The starting design is a nanobody directed at a PilT domain protein from Spirochaetia. All structures and effects on binding described here are computed predictions, not laboratory measurements.

Target sequence: MKRILIDTNIILDYLMNRDPFFENSKKIIDLCVNNIIECYIAAHTITNLFYILRKYYSYSERKEIILELYKIFTIIPIDDKKINLVLIDKDCKDIEDGLQIECAKEYDLDYIVTRNTSDFFNSKIKAIEHNIFITLIE

Starting nanobody: QVQLQESGGGLVQAGGSLRLSCAASGTTSSFLASGWYRQAPGKERELVAGINVEGSTKYADSVKSRFTISRDNAKNTVYLQMNSLKPEDTAVYYCAARFNSRLVKEYWGQGTQVTVSS

Co-folded model of the target and the binder:
Amino acid sequence: MKRILIDTNIILDYLMNRDPFFENSKKIIDLCVNNIIECYIAAHTITNLFYILRKYYSYSERKEIILELYKIFTIIPIDDKKINLVLIDKDCKDIEDGLQIECAKEYDLDYIVTRNTSDFFNSKIKAIEHNIFITLIE
Amino acid sequence: QVQLQESGGGLVQAGGSLRLSCAASGTTSSFLASGWYRQAPGKERELVAGINVEGSTKYADSVKSRFTISRDNAKNTVYLQMNSLKPEDTAVYYCAARFNSRLVKEYWGQGTQVTVSS
């Protein structure tokens, strides 16, 4: 059973129904729901979603969405150690992507599943596009 | 129980207009994404129009510029304005939606018949 970190953008594409990425994002989520793969998200994904969704939903509606995500994913905590590793890494171009990488490393996950692997090019944990990952599982 | 109820279907002459409505009941939850699908006899069900959380819309090529999808969040209702109707638009039209309270479940209405006579 593959153990994967789900990039924040996959979840956004799924929640927001963003074309052309929605169909592949839905396939990943379905694999998680059906326990075909073990699915993880970093804790800061939660706060990012809460912020982005504020444009469309009330506080209580956003809580409702997040509670549904808790049924699907295991949440990896963000601590001082991971933050420090990201901040001192001179190759890190984006703190949020860097924190996802450190979460995947801590749990020794198989892949980071994303729609854009270039965002993770320096990751010790392999990044893979959702469309390619789906073919590996099928 | 969440239910989607379509209304506004019927018989109309070619060139005419109809407005379909899809109202959600049995929930206080808001729509995520919603859309309209149709199925003519002997055909596969096809997407007609969709509207996402951000308000972006998409349309099947066969209906583009003639149909308009819209949403009224206060009424928890999705609409399909159908103008310049053609006999080829004859089908059962279905509303489909996802909701905040059950992210992975897609809900479907029972469908409403649209018949366009020449």

Residues are numbered sequentially along each chain, not by an antibody scheme. All three binding loops meet a largely helical surface. In CDR1, Ser30, Phe31 and Leu32 gather around target Tyr57, and Ala33 rests on target Asn17. In CDR2, Asn52 and Val53 hydrogen-bond to the backbone of target Met16, while Glu54 and Lys58 form salt bridges with target Arg18 and Asp19. In CDR3, Arg98 engages target Tyr14, and Leu103 lies against target Leu15, Ile65, Glu68 and Leu69.

## Step 1: N100P + V104T

N100P + V104T is predicted to boost binding and becomes the working design. In CDR3, Pro100 keeps the asparagine's contact with target Ile65 but leaves Tyr57, while position 104 stays peripheral. Binder Ser29 and Ser30 gain hydrogen bonds to target Glu64 and Glu61, respectively. Proline may stiffen the loop favorably, though neither change is tested alone.

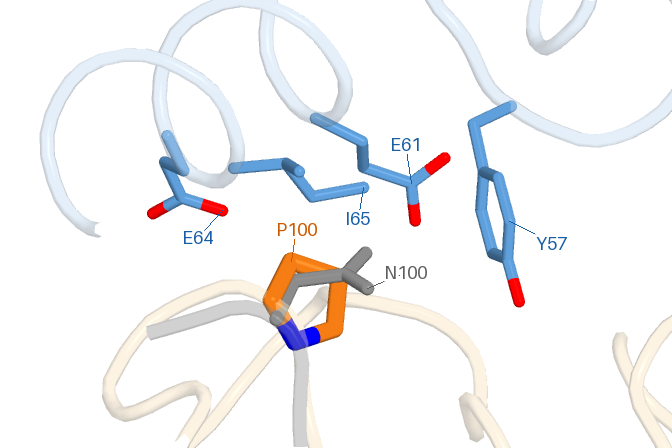
N100P is shown with target Tyr57, Glu61, Glu64 and Ile65, with the old side chain gray, the new one orange and target residues blue. In every panel, a dashed line is a polar contact in that particular model; only those that persist from model to model count as bonds in the text.

## Step 2: N52F + E54Q

N52F + E54Q scores far below the working design and is dropped. Phe52 still touches target Asn17, but its ring cannot reproduce the asparagine's hydrogen bonding to the target backbone. Gln54 bonds to the backbone of target Met16 but gives up the salbridge-forming charge that paired with Arg18. Either polar loss could contribute.

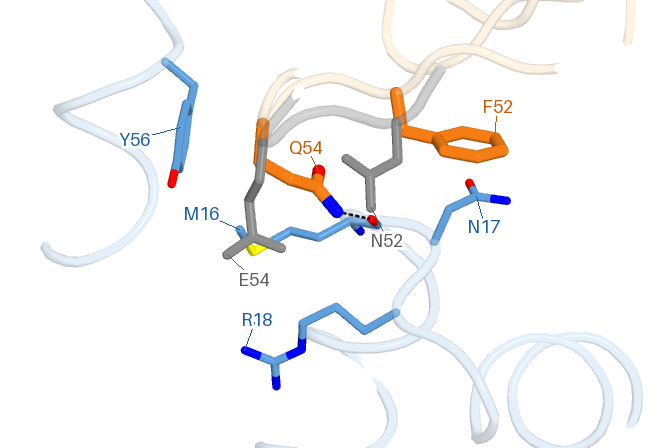
N52F + E54Q is shown beside target Met16, Asn17, Arg18 and Tyr56.

## Step 3: A33S + R98V

A33S + R98V is predicted to destabilize the complex greatly and is not kept. Ser33 rests on target Asn17 as alanine does. Arg98 reaches target Tyr14, Asn17 and Phe22, whereas the short, nonpolar valine makes no lasting contact, so position 98 is the likelier cause.

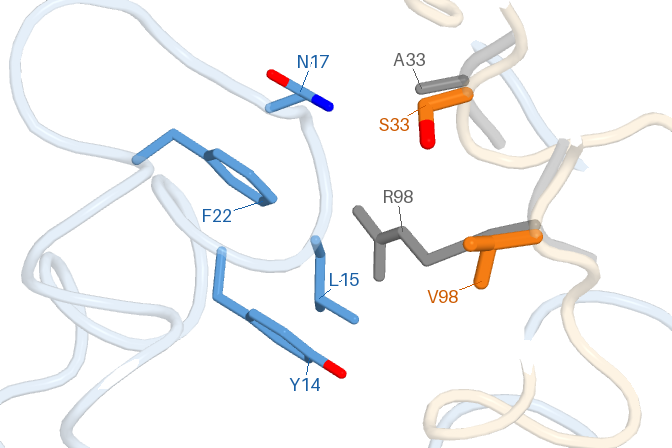
A33S + R98V is shown with target Tyr14, Leu15, Asn17 and Phe22.

## Step 4: V53G

V53G is predicted to stabilize the complex and is carried forward. This CDR2 position loses its backbone hydrogen bond to target Met16 and now only grazes Met16, Tyr56 and Tyr57, while binder Asn52 settles against Met16. The contacts alone do not explain the gain; glycine may let the loop relax.

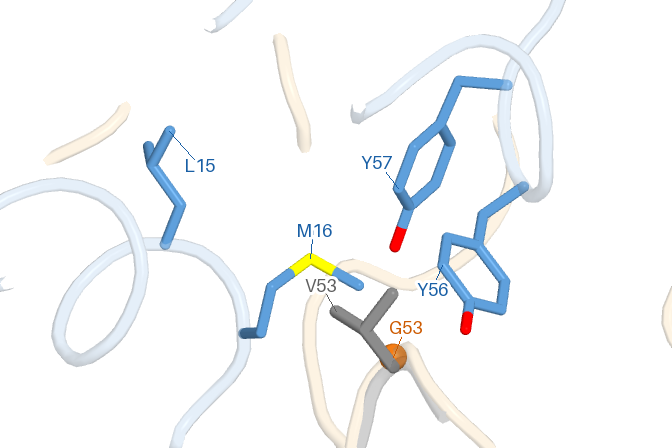
V53G is shown near target Leu15, Met16, Tyr56 and Tyr57.

## Step 5: A33H + N52L

With A33H + N52L, the nanobody is expected to be a much weaker binder, and the pair is discarded. His33 adds a hydrogen bond to target Asn17, but Leu52 loses the one to the Met16 backbone. Binder Ser30 and Phe31 also lose contacts with target Tyr57, and binder Glu54 loses its salt bridge, suggesting that the new side chains disturb both loops.

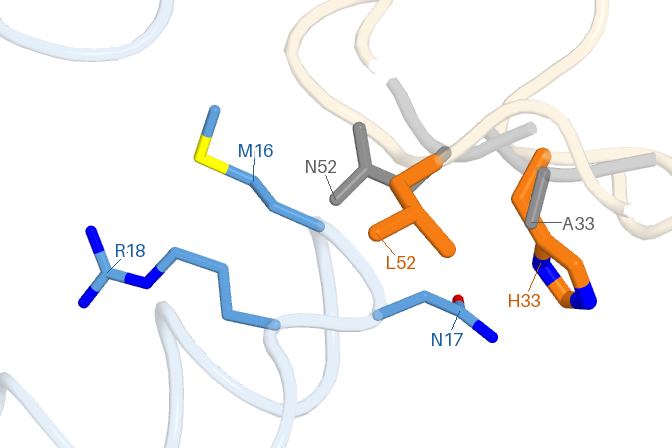
A33H + N52L is shown with target Met16, Asn17 and Arg18.

## Step 6: S30K

S30K scores about level with the working design and is not adopted. In CDR1, lysine replaces serine's side-chain hydrogen bond to target Glu61 with a salt bridge and reaches the backbone of target Tyr56. The cost of ordering a long, flexible side chain may offset these gains.

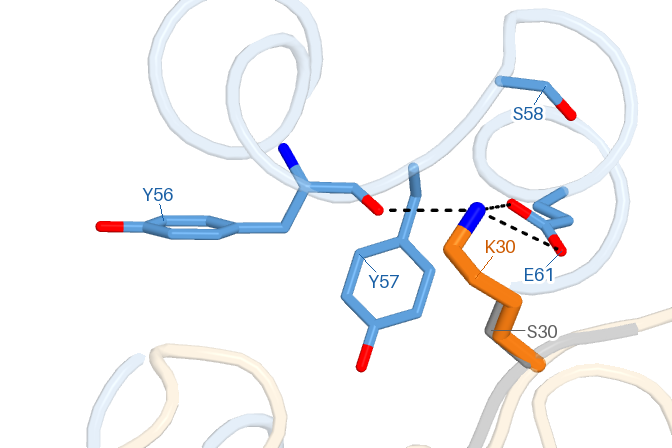
S30K is shown beside target Tyr56, Tyr57, Ser58 and Glu61.

## Step 7: N52P + R98Y

N52P + R98Y is predicted to diminish binding sharply and is rejected. The complex cannot be modelled reliably, so the new contacts are unknown. Both original side chains hydrogen-bond to the target backbone, at Met16 and Tyr14, and replacing them together plausibly removes important anchors.

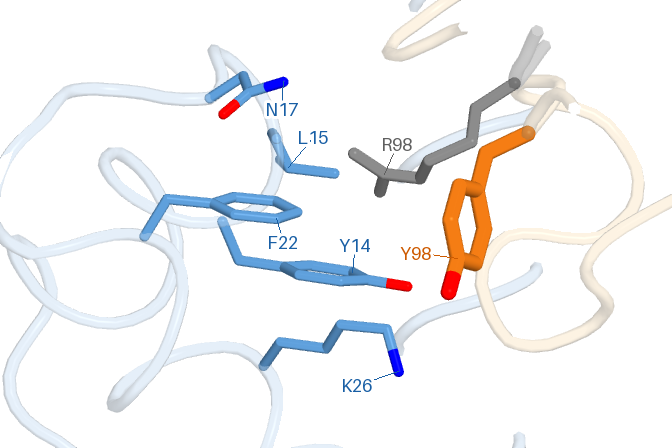
R98Y is shown with target Tyr14, Leu15, Asn17, Phe22 and Lys26.

## Step 8: A33Q + R102I

A33Q + R102I scores below the working design, which stands. Gln33 still lies on target Asn17, and position 102 only brushes target Glu68 with either residue. Binder Asn52 and Arg98 lose their packing against target Asn17 and Tyr14, respectively, perhaps because the larger glutamine crowds them.

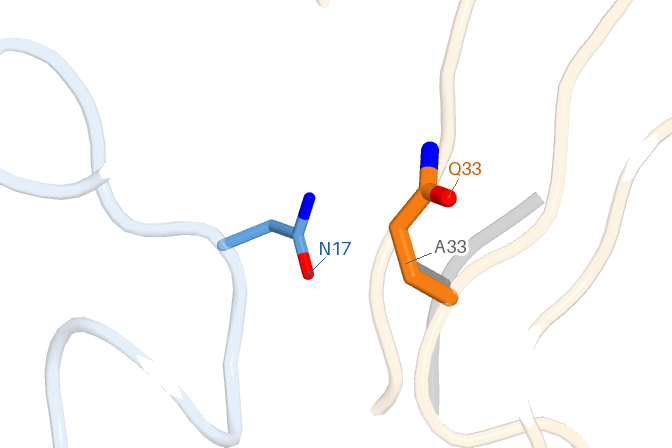
A33Q is shown next to target Asn17.

## Step 9: G53Q + L103Q

G53Q + L103Q is predicted to destabilize the complex severely and is dropped. Gln53 adds contact with target Tyr56 and Tyr57. Gln103 hydrogen-bonds to the backbone of target Ile65 but loses leucine's packing against Tyr14 and Leu15. A polar amide probably suits this largely hydrophobic patch poorly, although bulk at position 53 may also matter.

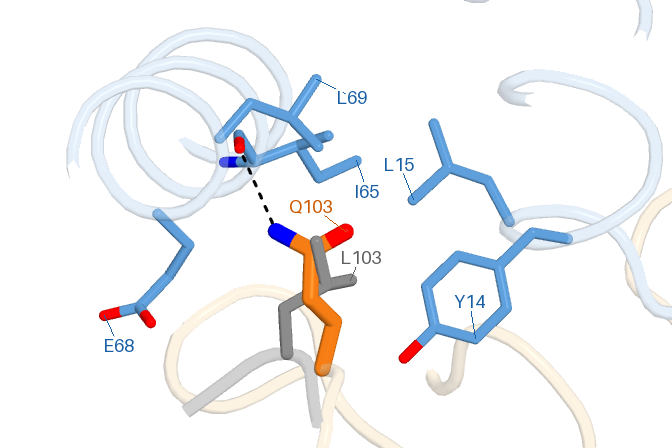
L103Q is shown among target Tyr14, Leu15, Ile65, Glu68 and Leu69.

## Step 10: L32V + K58R

The L32V + K58R variant is expected to be a far weaker binder and is set aside. Arg58 preserves the salt bridge to target Asp19, but the shorter Val32 loses leucine's close fit against target Tyr57 and Ile65. That lost hydrophobic contact in CDR1 is the more apparent explanation.

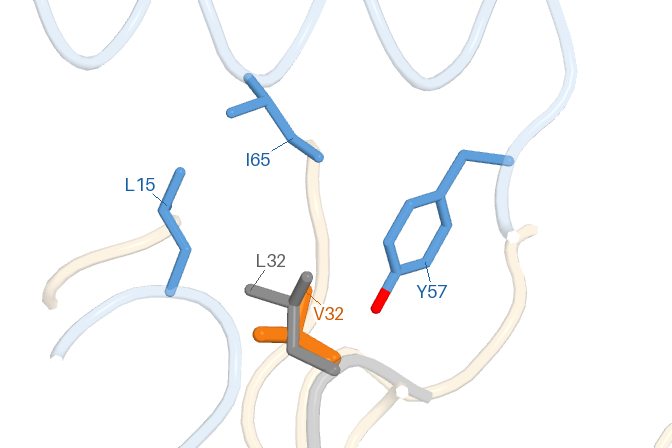
L32V is shown with target Leu15, Tyr57 and Ile65.

## Step 11: F99L + L103V

F99L + L103V leaves predicted binding about the same and is not retained. Position 99 has no persistent target contact with either residue. Val103 keeps target Leu15 and Glu68 and trades packing on Tyr14 and Leu69 for Ile65, suggesting that the patch accepts other branched hydrophobic side chains.

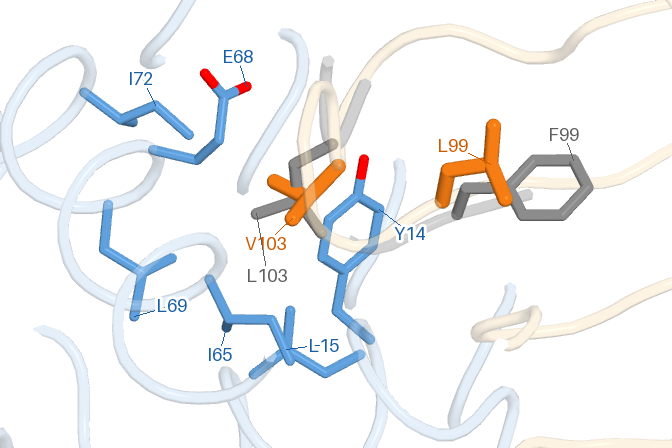
F99L + L103V is shown with target Tyr14, Leu15, Ile65, Glu68, Leu69 and Ile72.

## Step 12: R102S

R102S scores on a par with the working design, which stays in place. Both arginine and serine merely skim target Glu68, so the positive charge at this CDR3 position appears to contribute little.

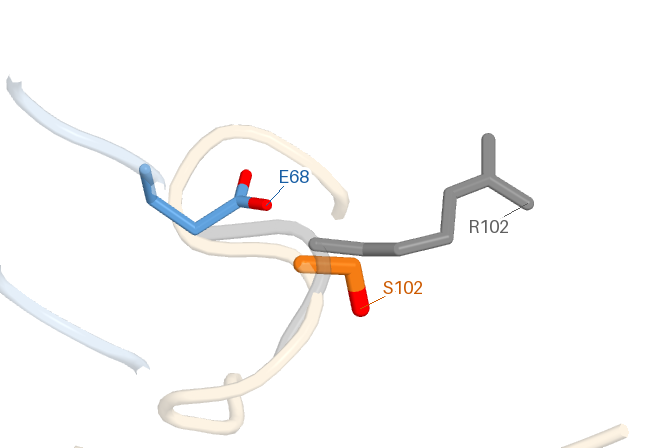
R102S is shown near target Glu68.

## Step 13: S30K + L103I

S30K + L103I is predicted to boost binding, and both changes enter the working design. Lys30 again pairs with target Glu61 and bonds to the Tyr56 backbone. Ile103 keeps target Leu15, Glu68 and Leu69, and exchanges packing on Tyr14 for a hydrogen bond from its own backbone. Since S30K alone is neutral, the gain plausibly reflects isoleucine's shape, by itself or together with the lysine.

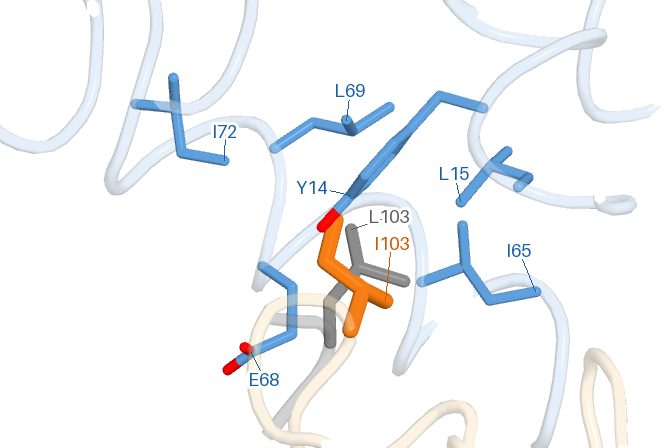
L103I is shown among target Tyr14, Leu15, Ile65, Glu68, Leu69 and Ile72.

## Step 14: S101A + R102S

S101A + R102S is predicted to leave stability essentially unchanged and is not taken up. Ala101 comes to rest on target Glu64, while Ser102 remains marginal to target Glu68. A methyl group beside an acidic side chain probably offers little.

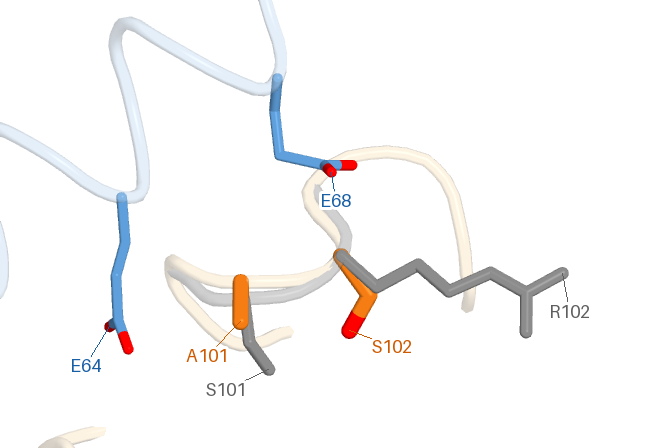
S101A + R102S is shown beside target Glu64 and Glu68.

## Step 15: G53S + R102S

G53S + R102S scores close to the working design and does not replace it. Ser53 restores the backbone hydrogen bond with target Met16 and adds one to Tyr57, while Ser102 stays peripheral. However, binder Asn52 shifts from target Met16 to Asn17, and binder Glu54 loses its salt bridge to Arg18. These gains and losses may cancel.

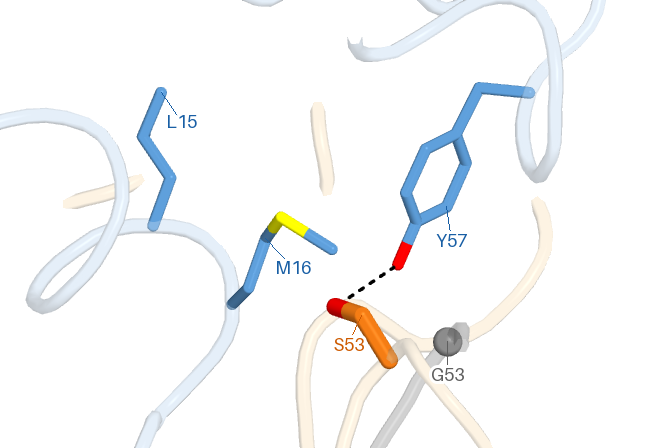
G53S is shown with target Leu15, Met16 and Tyr57.

## Step 16: A33G

A33G has little effect on predicted binding, so alanine stays. Glycine makes only glancing contact with target Asn17, but binder Asn52 regains its packing there, which may compensate. Binder Leu32 also loses contact with target Ile65, without an evident penalty.

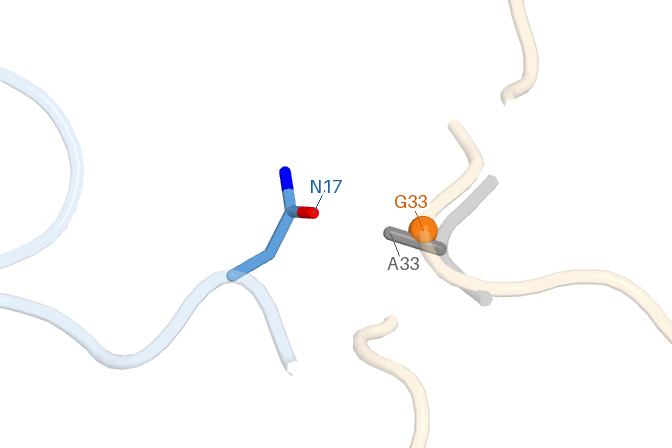
A33G is shown next to target Asn17.

## The final design and what the target favors

The best design carries S30K + V53G + N100P + L103I + V104T. It is expected to be a much stronger binder than the starting nanobody, and its interface is predicted with confidence.

Final nanobody: QVQLQESGGGLVQAGGSLRLSCAASGTTSKFLASGWYRQAPGKERELVAGINGEGSTKYADSVKSRFTISRDNAKNTVYLQMNSLKPEDTAVYYCAARFPSRITKEYWGQGTQVTVSS

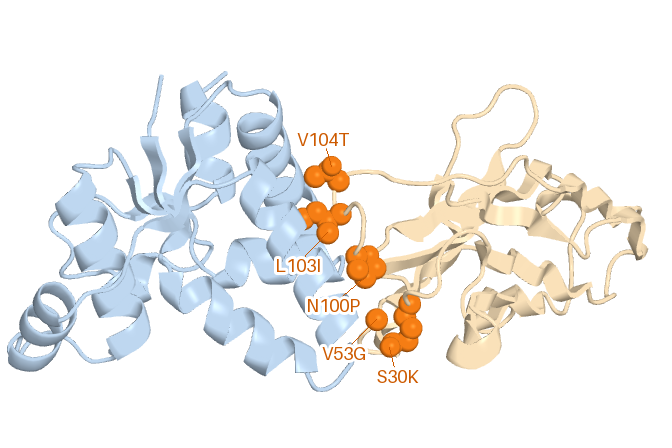
The whole final complex is shown with the target pale blue, the binder pale orange and the side chains that differ from the start as orange spheres.

The predictions favor polar anchors along the target stretch from Tyr14 to Asp19: binder Asn52 and Arg98 for hydrogen bonds to its backbone, and Glu54 and Lys58 for salt bridges. Beside these, they favor aliphatic packing, with Leu32 against target Tyr57 and a branched hydrophobic residue at binder position 103, isoleucine in the best design, against target Leu15. Small residues suit binder positions 33 and 53. Pro100 and Lys30 each belong to a favorable pair, while positions 99, 101 and 102 tolerate the replacements tried.

The changes to avoid, all inferred from paired substitutions, are nonpolar residues at binder position 52, loss of Arg98 or of the charge at 54, a shorter side chain at 32, bulk at 33 or 53, and a polar side chain at 103.